The target is an SgcJ/EcaC family oxidoreductase from Alphaproteobacteria: MSAQEDIAKANAEFGAAFAAGNAEGVANCYTENGWFMVPGAPTLKGREAITAGFQGLMDSGITAAALKTDELEDLGDTAIETGEYILYAGDDIADQGRFMVNWKNIYGKWYLHRDIINSTVAAAE

The starting design is a 63-residue minibinder: MEREELEAVAAVMLVFFRRILRRLFRRYPSLSSDGGEHGEKKRRMYERAEAAFRRVLEAIERQ

Co-folded model of the target and the binder:
Amino acid sequence: MSAQEDIAKANAEFGAAFAAGNAEGVANCYTENGWFMVPGAPTLKGREAITAGFQGLMDSGITAAALKTDELEDLGDTAIETGEYILYAGDDIADQGRFMVNWKNIYGKWYLHRDIINSTVAAAE
Amino acid sequence: MEREELEAVAAVMLVFFRRILRRLFRRYPSLSSDGGEHGEKKRRMYERAEAAFRRVLEAIERQ
């Protein structure tokens, strides 16, 4: 199975955990020392902080994340993915934009290692 | 979790709450005095967000 197919499966696991309201499941898609980087906020580092962040988003009403891969560069034990995301609050789009993820393959499984998003929705001041 | 990490979590939540609010206001611009379905949905979203922030802020205070 190619890195592209494996990473598509990993993204599907991320989306499924998110839709299930499983913040720990979402965070477990990252490496143990993974980073989640959102513009305008400090980096969330490690699974505990990332769990709390996604739990907070889910508690606030975010119900799903849709992810689309635009490009994947397979570099062996690492890969660079660029793509697009949509976050939903029920039937409404709460946010959307682009992402870049540095993936790591650890013992045959792909994890998000460095995850940065760039919203295309203008930030409120 | 340490205070600094909890503060980062709160900051991330604030970024997304502002985006949610902006999208709701744009989609439902005249919810002023109407107690209809749109007003109720907006109120529920505010109540959910407030509860979520309170939970994180209480965790910060325990540090």
């Amino acid at each position: 199975m190619s890195a592209q197919e494996d990473i598509a499966k990993a993204n599907a696991e991320f989306g499924a955990a998110f839709a299930a309201g499983n913040a720990e499941g979402v965070a477990n898609c990252y490496t143990e020392n993974g980073w989640f980087m959102v513009p305008g906020a400090p980096t969330l580092k490690g699974r505990e902080a990332i769990t709390a962040g996604f739990q907070g988003l889910m508690d606030s009403g975010i119900t799903a994340a849709a992810l689309k891969t635009d490009e994947l560069e397979d570099l062996g034990d690492t890969a660079i993915e660029t793509g697009e995301y949509i976050l939903y609050a029920g039937d409404d789009i709460a946010d959307q934009g682009r992402f870049m993820v540095n993936w790591k393959n650890i013992y045959g499984k792909w994890y998000l290692h460095r995850d940065i998003i760039n919203s295309t929705v203008a930030a409120a001041e | 979790m340490e205070r600094e990490e909890l503060e980062a979590v709160a900051a991330v939540m604030l970024v997304f709450f502002r985006r949610i609010l902006r999208r709701l206001f744009r989609r439902y611009p005249s919810l002023s005095s109407d107690g209809g379905e749109h007003g109720e949905k907006k109120r529920r979203m505010y109540e959910r967000a407030e509860a979520a922030f309170r939970r994180v802020l209480e965790a910060i205070e325990r540090q």

The site on the target spans a helix (E48 to S60), strands carrying F36, L87, D92 to Q96, I117 and S119, and loops around V38 and V121. The binder meets it with two helices. All structures and binding changes here are predicted by computation, not observed in experiments. Each variant is made from, and compared with, the best design so far, called the reference.

## E5I and R19N

What happens when helix 1 takes both E5I and R19N?

The result is a large predicted gain, and both swaps enter the reference. Binder E5 sits near the like-charged target E48, whereas I5 rests against target A49. At binder position 19, a salt bridge to target D95 gives way to hydrogen bonds with D95 and S119 and contact with V121. Relief of repulsion and a better polar fit are both plausible, but their shares cannot be separated.

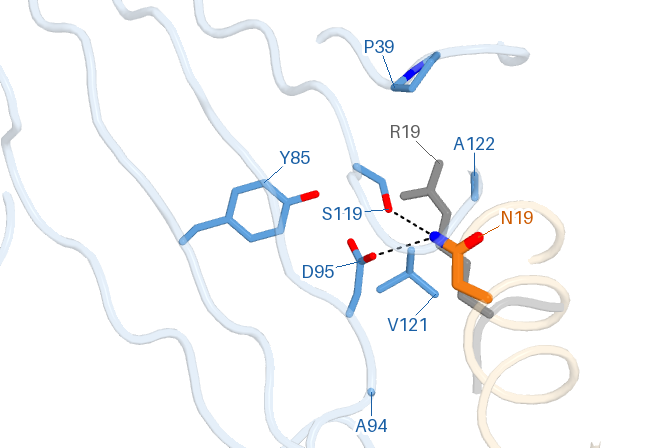
R19N is shown with the old side chain gray, the new one orange, and target residues including D95, S119 and V121 blue. Each close-up shows one of several predicted models, with close polar atoms joined by dashes; the text goes by what most predictions agree on, which may be fewer bonds.

## F16I

How does F16I, in helix 1, fare?

It ranks worse. Binder F16 reaches target V38, L57, L87, D95 and I117, while isoleucine keeps only L57. The smaller, branched side chain probably underfills this mostly hydrophobic pocket.

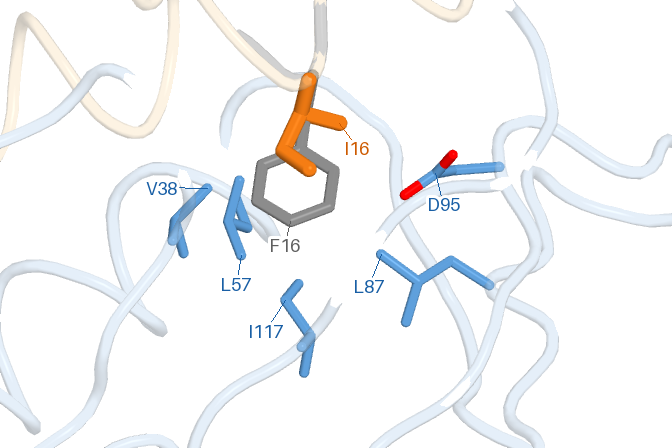
F16I is shown among target V38, L57, L87, D95 and I117.

## F16E

What does F16E do at the same position?

This variant is far less likely to bind, by the model, which cannot place it reliably on the target. Burying a carboxylate among hydrophobic side chains and beside target D95 is probably costly.

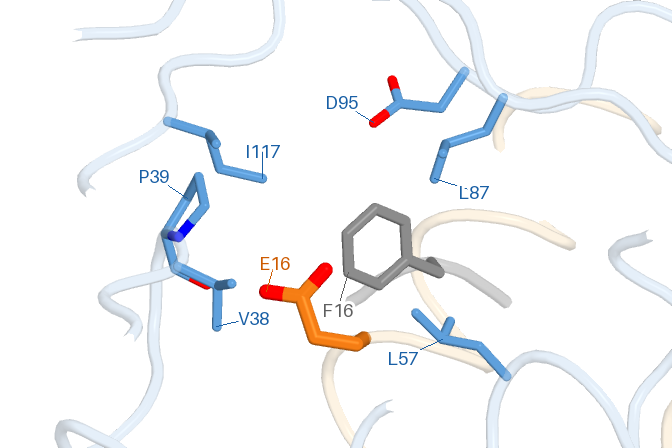
F16E appears with target V38, L57, L87, D95 and I117.

## V9I

What follows from adding one carbon with V9I in helix 1?

The swap is expected to reduce affinity. Both side chains lie against target A52 and G53, so the contacts offer no clear explanation. Space against the target helix may be tight.

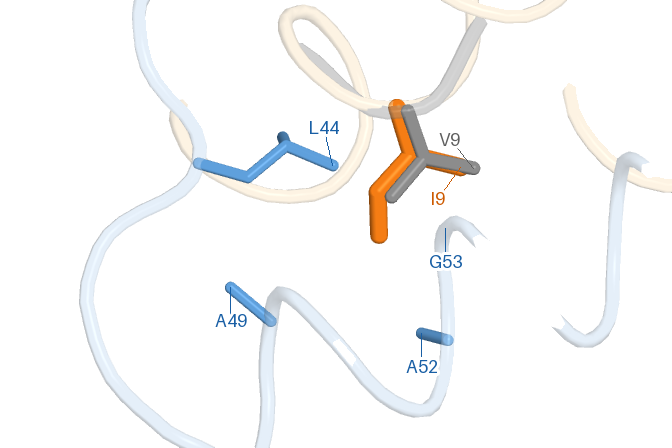
V9I is drawn beside target L44, A49, A52 and G53.

## I20M

How does the model judge I20M in helix 1?

It ranks better, and M20 joins the reference. Methionine keeps isoleucine's contact with target A94 and adds a hydrogen bond between their backbones, while binder N19 now leans on target D95. A flexible, unbranched side chain may let the helix settle closer to the strand.

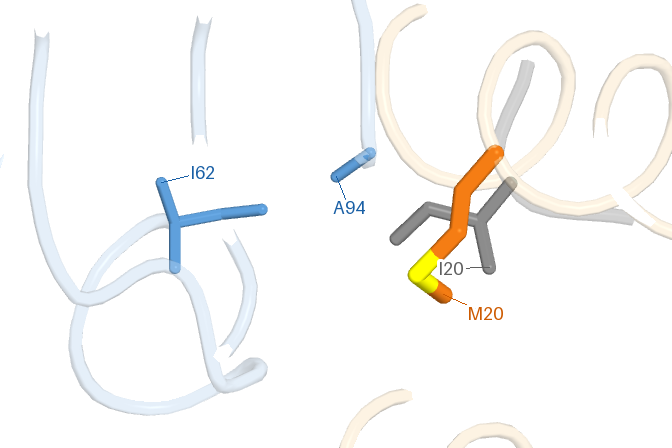
I20M is shown with target I62 and A94.

## F16H and A52P

What comes of pairing F16H in helix 1 with A52P in helix 2?

A large loss is predicted, with no dependable bound structure. In the reference, binder F16 fills its pocket and binder A52 touches target D59 and S60. Histidine is smaller and more polar than phenylalanine, and proline disrupts helices, so either could be responsible.

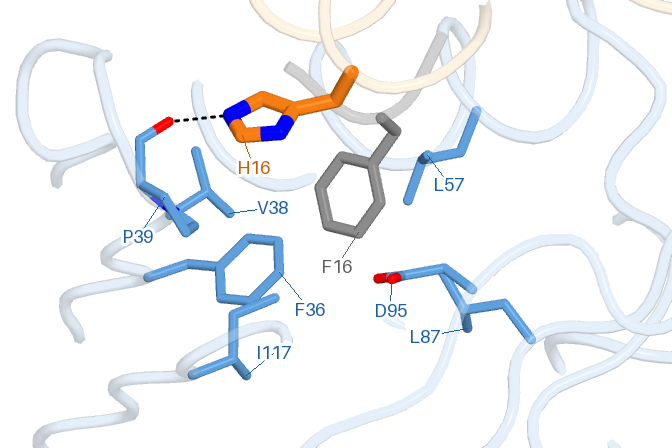
F16H is drawn among target F36, V38, L57, L87 and I117.

## L57E

What is the effect of L57E in the binder's helix 2?

It is expected to enhance affinity, and the reference adopts it. Neither side chain contacts the target steadily. Elsewhere, binder M1, F16 and R23 gain contacts with target E48, F36 and V121 respectively, while helix 2 loses some with target D59 and S60. The benefit seems indirect, and its cause is unclear.

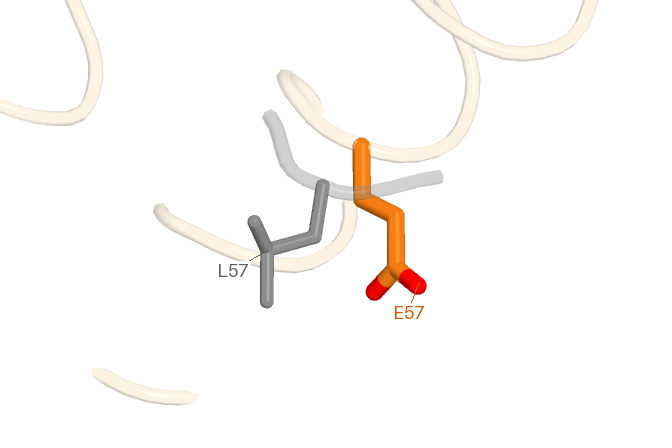
L57E is shown with no target residue near enough to draw.

## A49S

Where does A49S, in the binder's helix 2, rank?

It ranks worse. The alanine has no lasting target contact, and serine only grazes target S60. Binder R23, Y28 and R48 lose their respective contacts with target V121, D92 and G61. Serine favors helices less than alanine does, which might unsettle the binder.

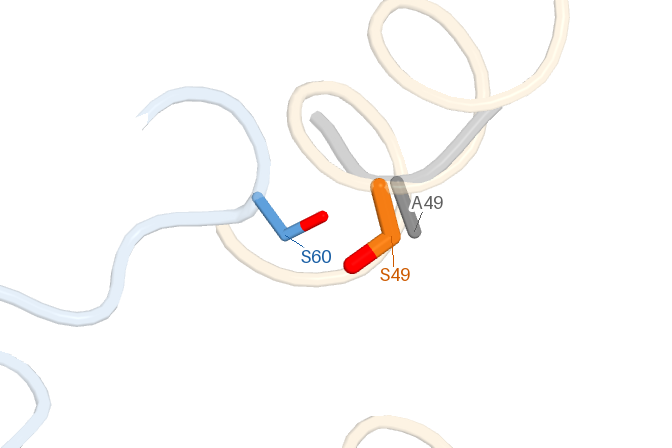
A49S appears beside target S60.

## K41R

Does K41R in helix 2 change the prediction?

Predicted binding is essentially unchanged, and the reference keeps lysine. Both residues form a salt bridge with target D92, suggesting that either positive side chain serves.

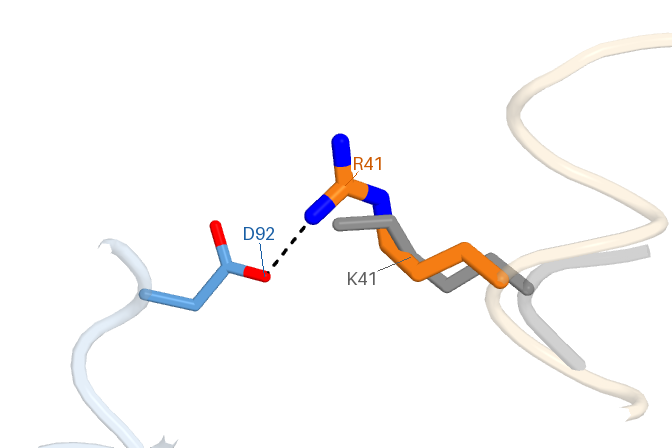
K41R is shown with target D92.

## M13Q

What does M13Q bring to helix 1?

It brings a large predicted loss. Glutamine keeps methionine's contact with target G56 and even hydrogen-bonds to its backbone, but binder F16 loses touch with target F36. The new bond may not repay the cost of stripping water from an amide.

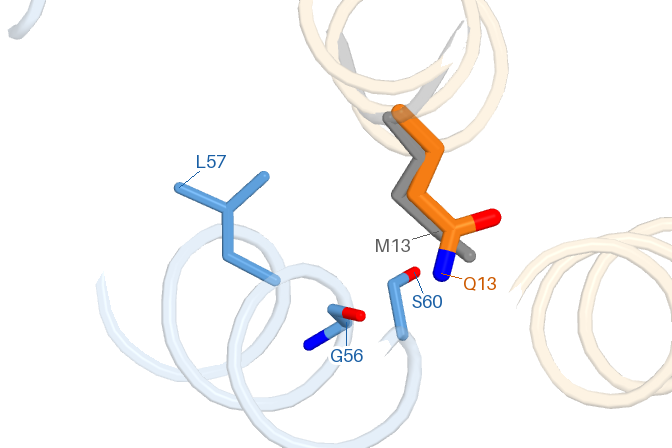
M13Q is drawn near target G56, L57 and S60.

## K41G

How does helix 2 respond to K41G?

The variant ranks far worse. Glycine cannot make lysine's salt bridge to target D92, and binder Y28 loses its hydrogen bond to the same aspartate. Since arginine is tolerated here, the missing charge is a likely cause, though glycine may also loosen the helix.

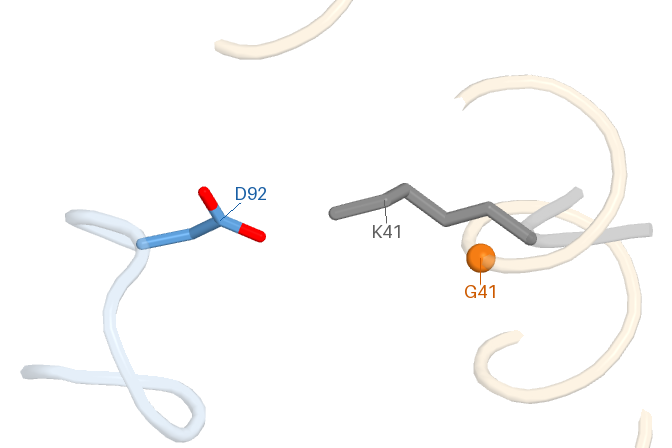
K41G appears with target D92.

## R22E

What happens when R22E reverses a charge in helix 1?

By the model, binding becomes much less likely. Binder R22 lies against target E125, and with glutamate no trustworthy arrangement of the complex emerges. Repulsion between the two acids is a reasonable inference.

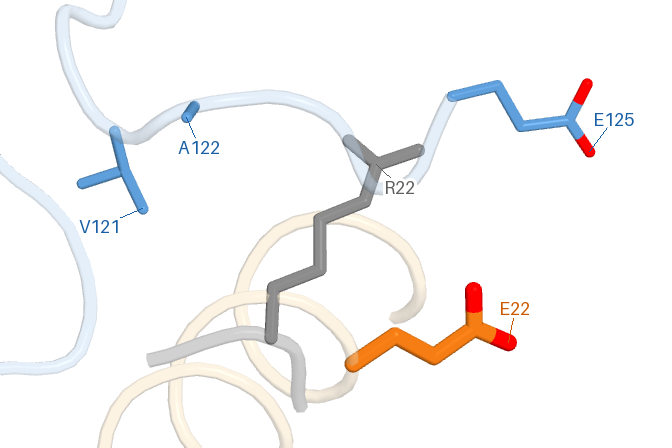
R22E is shown near target V121, A122 and E125.

## M20F

How does the ring of M20F compare in helix 1?

It is expected to reduce affinity sharply. Phenylalanine touches target A89 as well as A94, but the backbone hydrogen bond to A94 disappears, as do the contacts of binder F16 with target F36 and binder Y28 with target D92. A rigid ring, like branched isoleucine, may prevent the close approach that methionine allows.

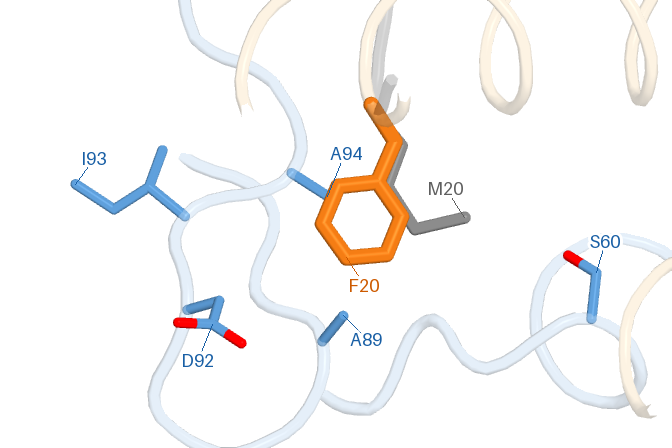
M20F is drawn with target A89, D92, I93 and A94.

## A49S and E58R

What do A49S and E58R do together in the binder's helix 2?

They give a large predicted loss. Serine again brushes target S60, and contacts with target D92 and G61 are lost. Binder position 58 makes no steady target contact with either residue. A49S alone costs less, so E58R appears to add to the loss, for reasons the contacts do not reveal.

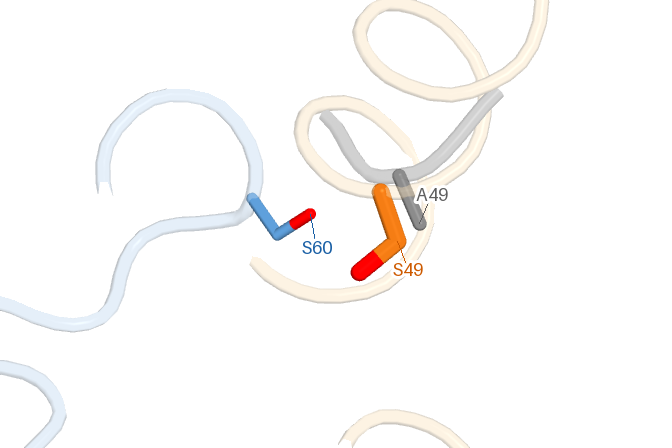
A49S is drawn next to target S60.

## K41R and M45L

How does helix 2 fare with K41R plus M45L?

The pair ranks worse. The salt bridge from position 41 to target D92 survives, and leucine touches target A89 where methionine has no stable partner. Helix 2 gains other contacts, while binder Y28 loses its bond to target D92. Because K41R alone is neutral, M45L is the likelier cause, despite its added contact.

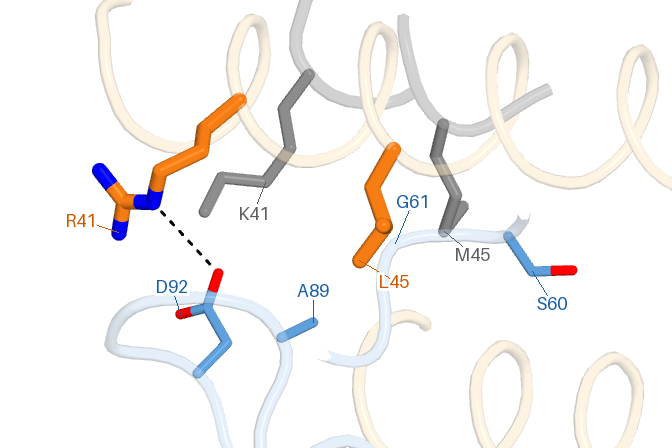
M45L and K41R are shown with target S60, G61, A89 and D92.

## F16Y and L24V

What is predicted for F16Y with L24V, both in helix 1?

The model finds this variant far less likely to bind and settles on no convincing placement. In the reference, binder F16 occupies its pocket and binder L24 touches target D92. Tyrosine's hydroxyl may suit the pocket poorly, in line with the other swaps at 16, but valine could also contribute.

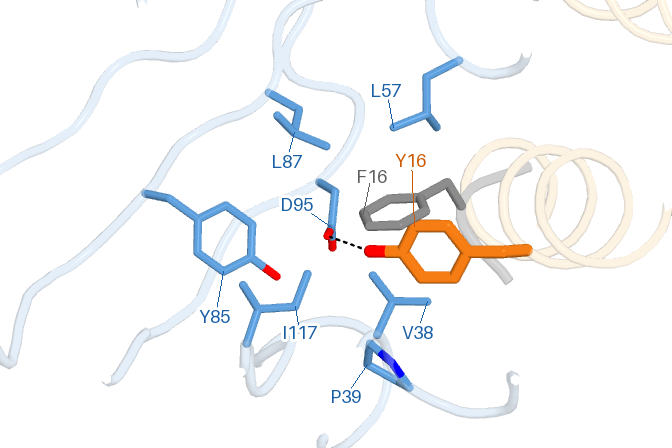
F16Y appears among target V38, L57, Y85, L87, D95 and I117.

## L24H

What difference does L24H make in helix 1?

It ranks about level with the reference and is not kept. Histidine gives up leucine's contact with target D92, and the bond from binder Y28 to D92 is among other contacts lost. Meanwhile, binder R26 gains contacts with target V121 and A124. These changes may cancel, or may each matter little.

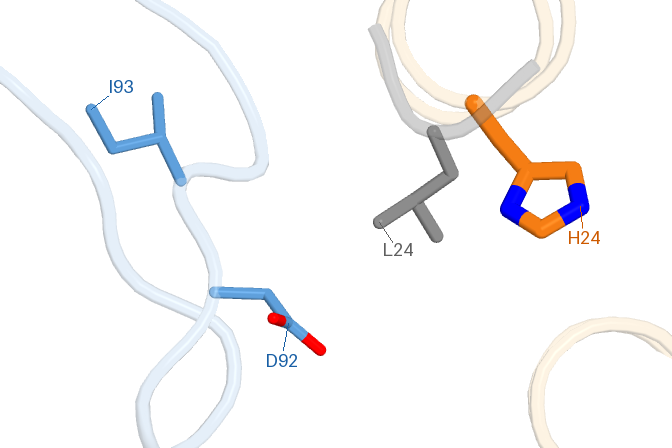
L24H is shown beside target D92 and I93.

## What this target wants

The best design carries E5I, R19N, I20M and L57E, and ranks far better than the start: MEREILEAVAAVMLVFFRNMLRRLFRRYPSLSSDGGEHGEKKRRMYERAEAAFRRVEEAIERQ

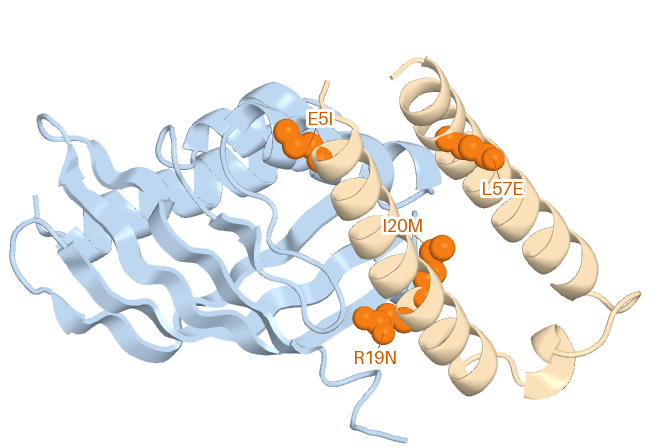
The final complex shows the target in pale blue, the binder in pale orange, and the changed side chains as orange spheres.

The predictions favor a closely fitted, nonpolar face on binder helix 1. It centers on F16, in the pocket lined by target F36, V38, L57, L87 and I117. Binder V9 and M13 lie against the target helix, and flexible M20 lies against target A94. Binder I5 and the hydrogen-bonding N19 are favored as a pair.

Around that face, the model prefers positive side chains opposite the target's acids: binder R22 near target E125, and lysine or arginine at binder position 41 for target D92. Glutamate at binder position 57 helps without steady contact, and position 24 tolerates histidine.

In the binder, the predictions argue against replacing F16, enlarging V9 to isoleucine, putting an amide at 13 or a ring at 20, reversing the charge at 22, and placing glycine at 41 or serine at 49. An extra contact or hydrogen bond does not by itself ensure a predicted gain.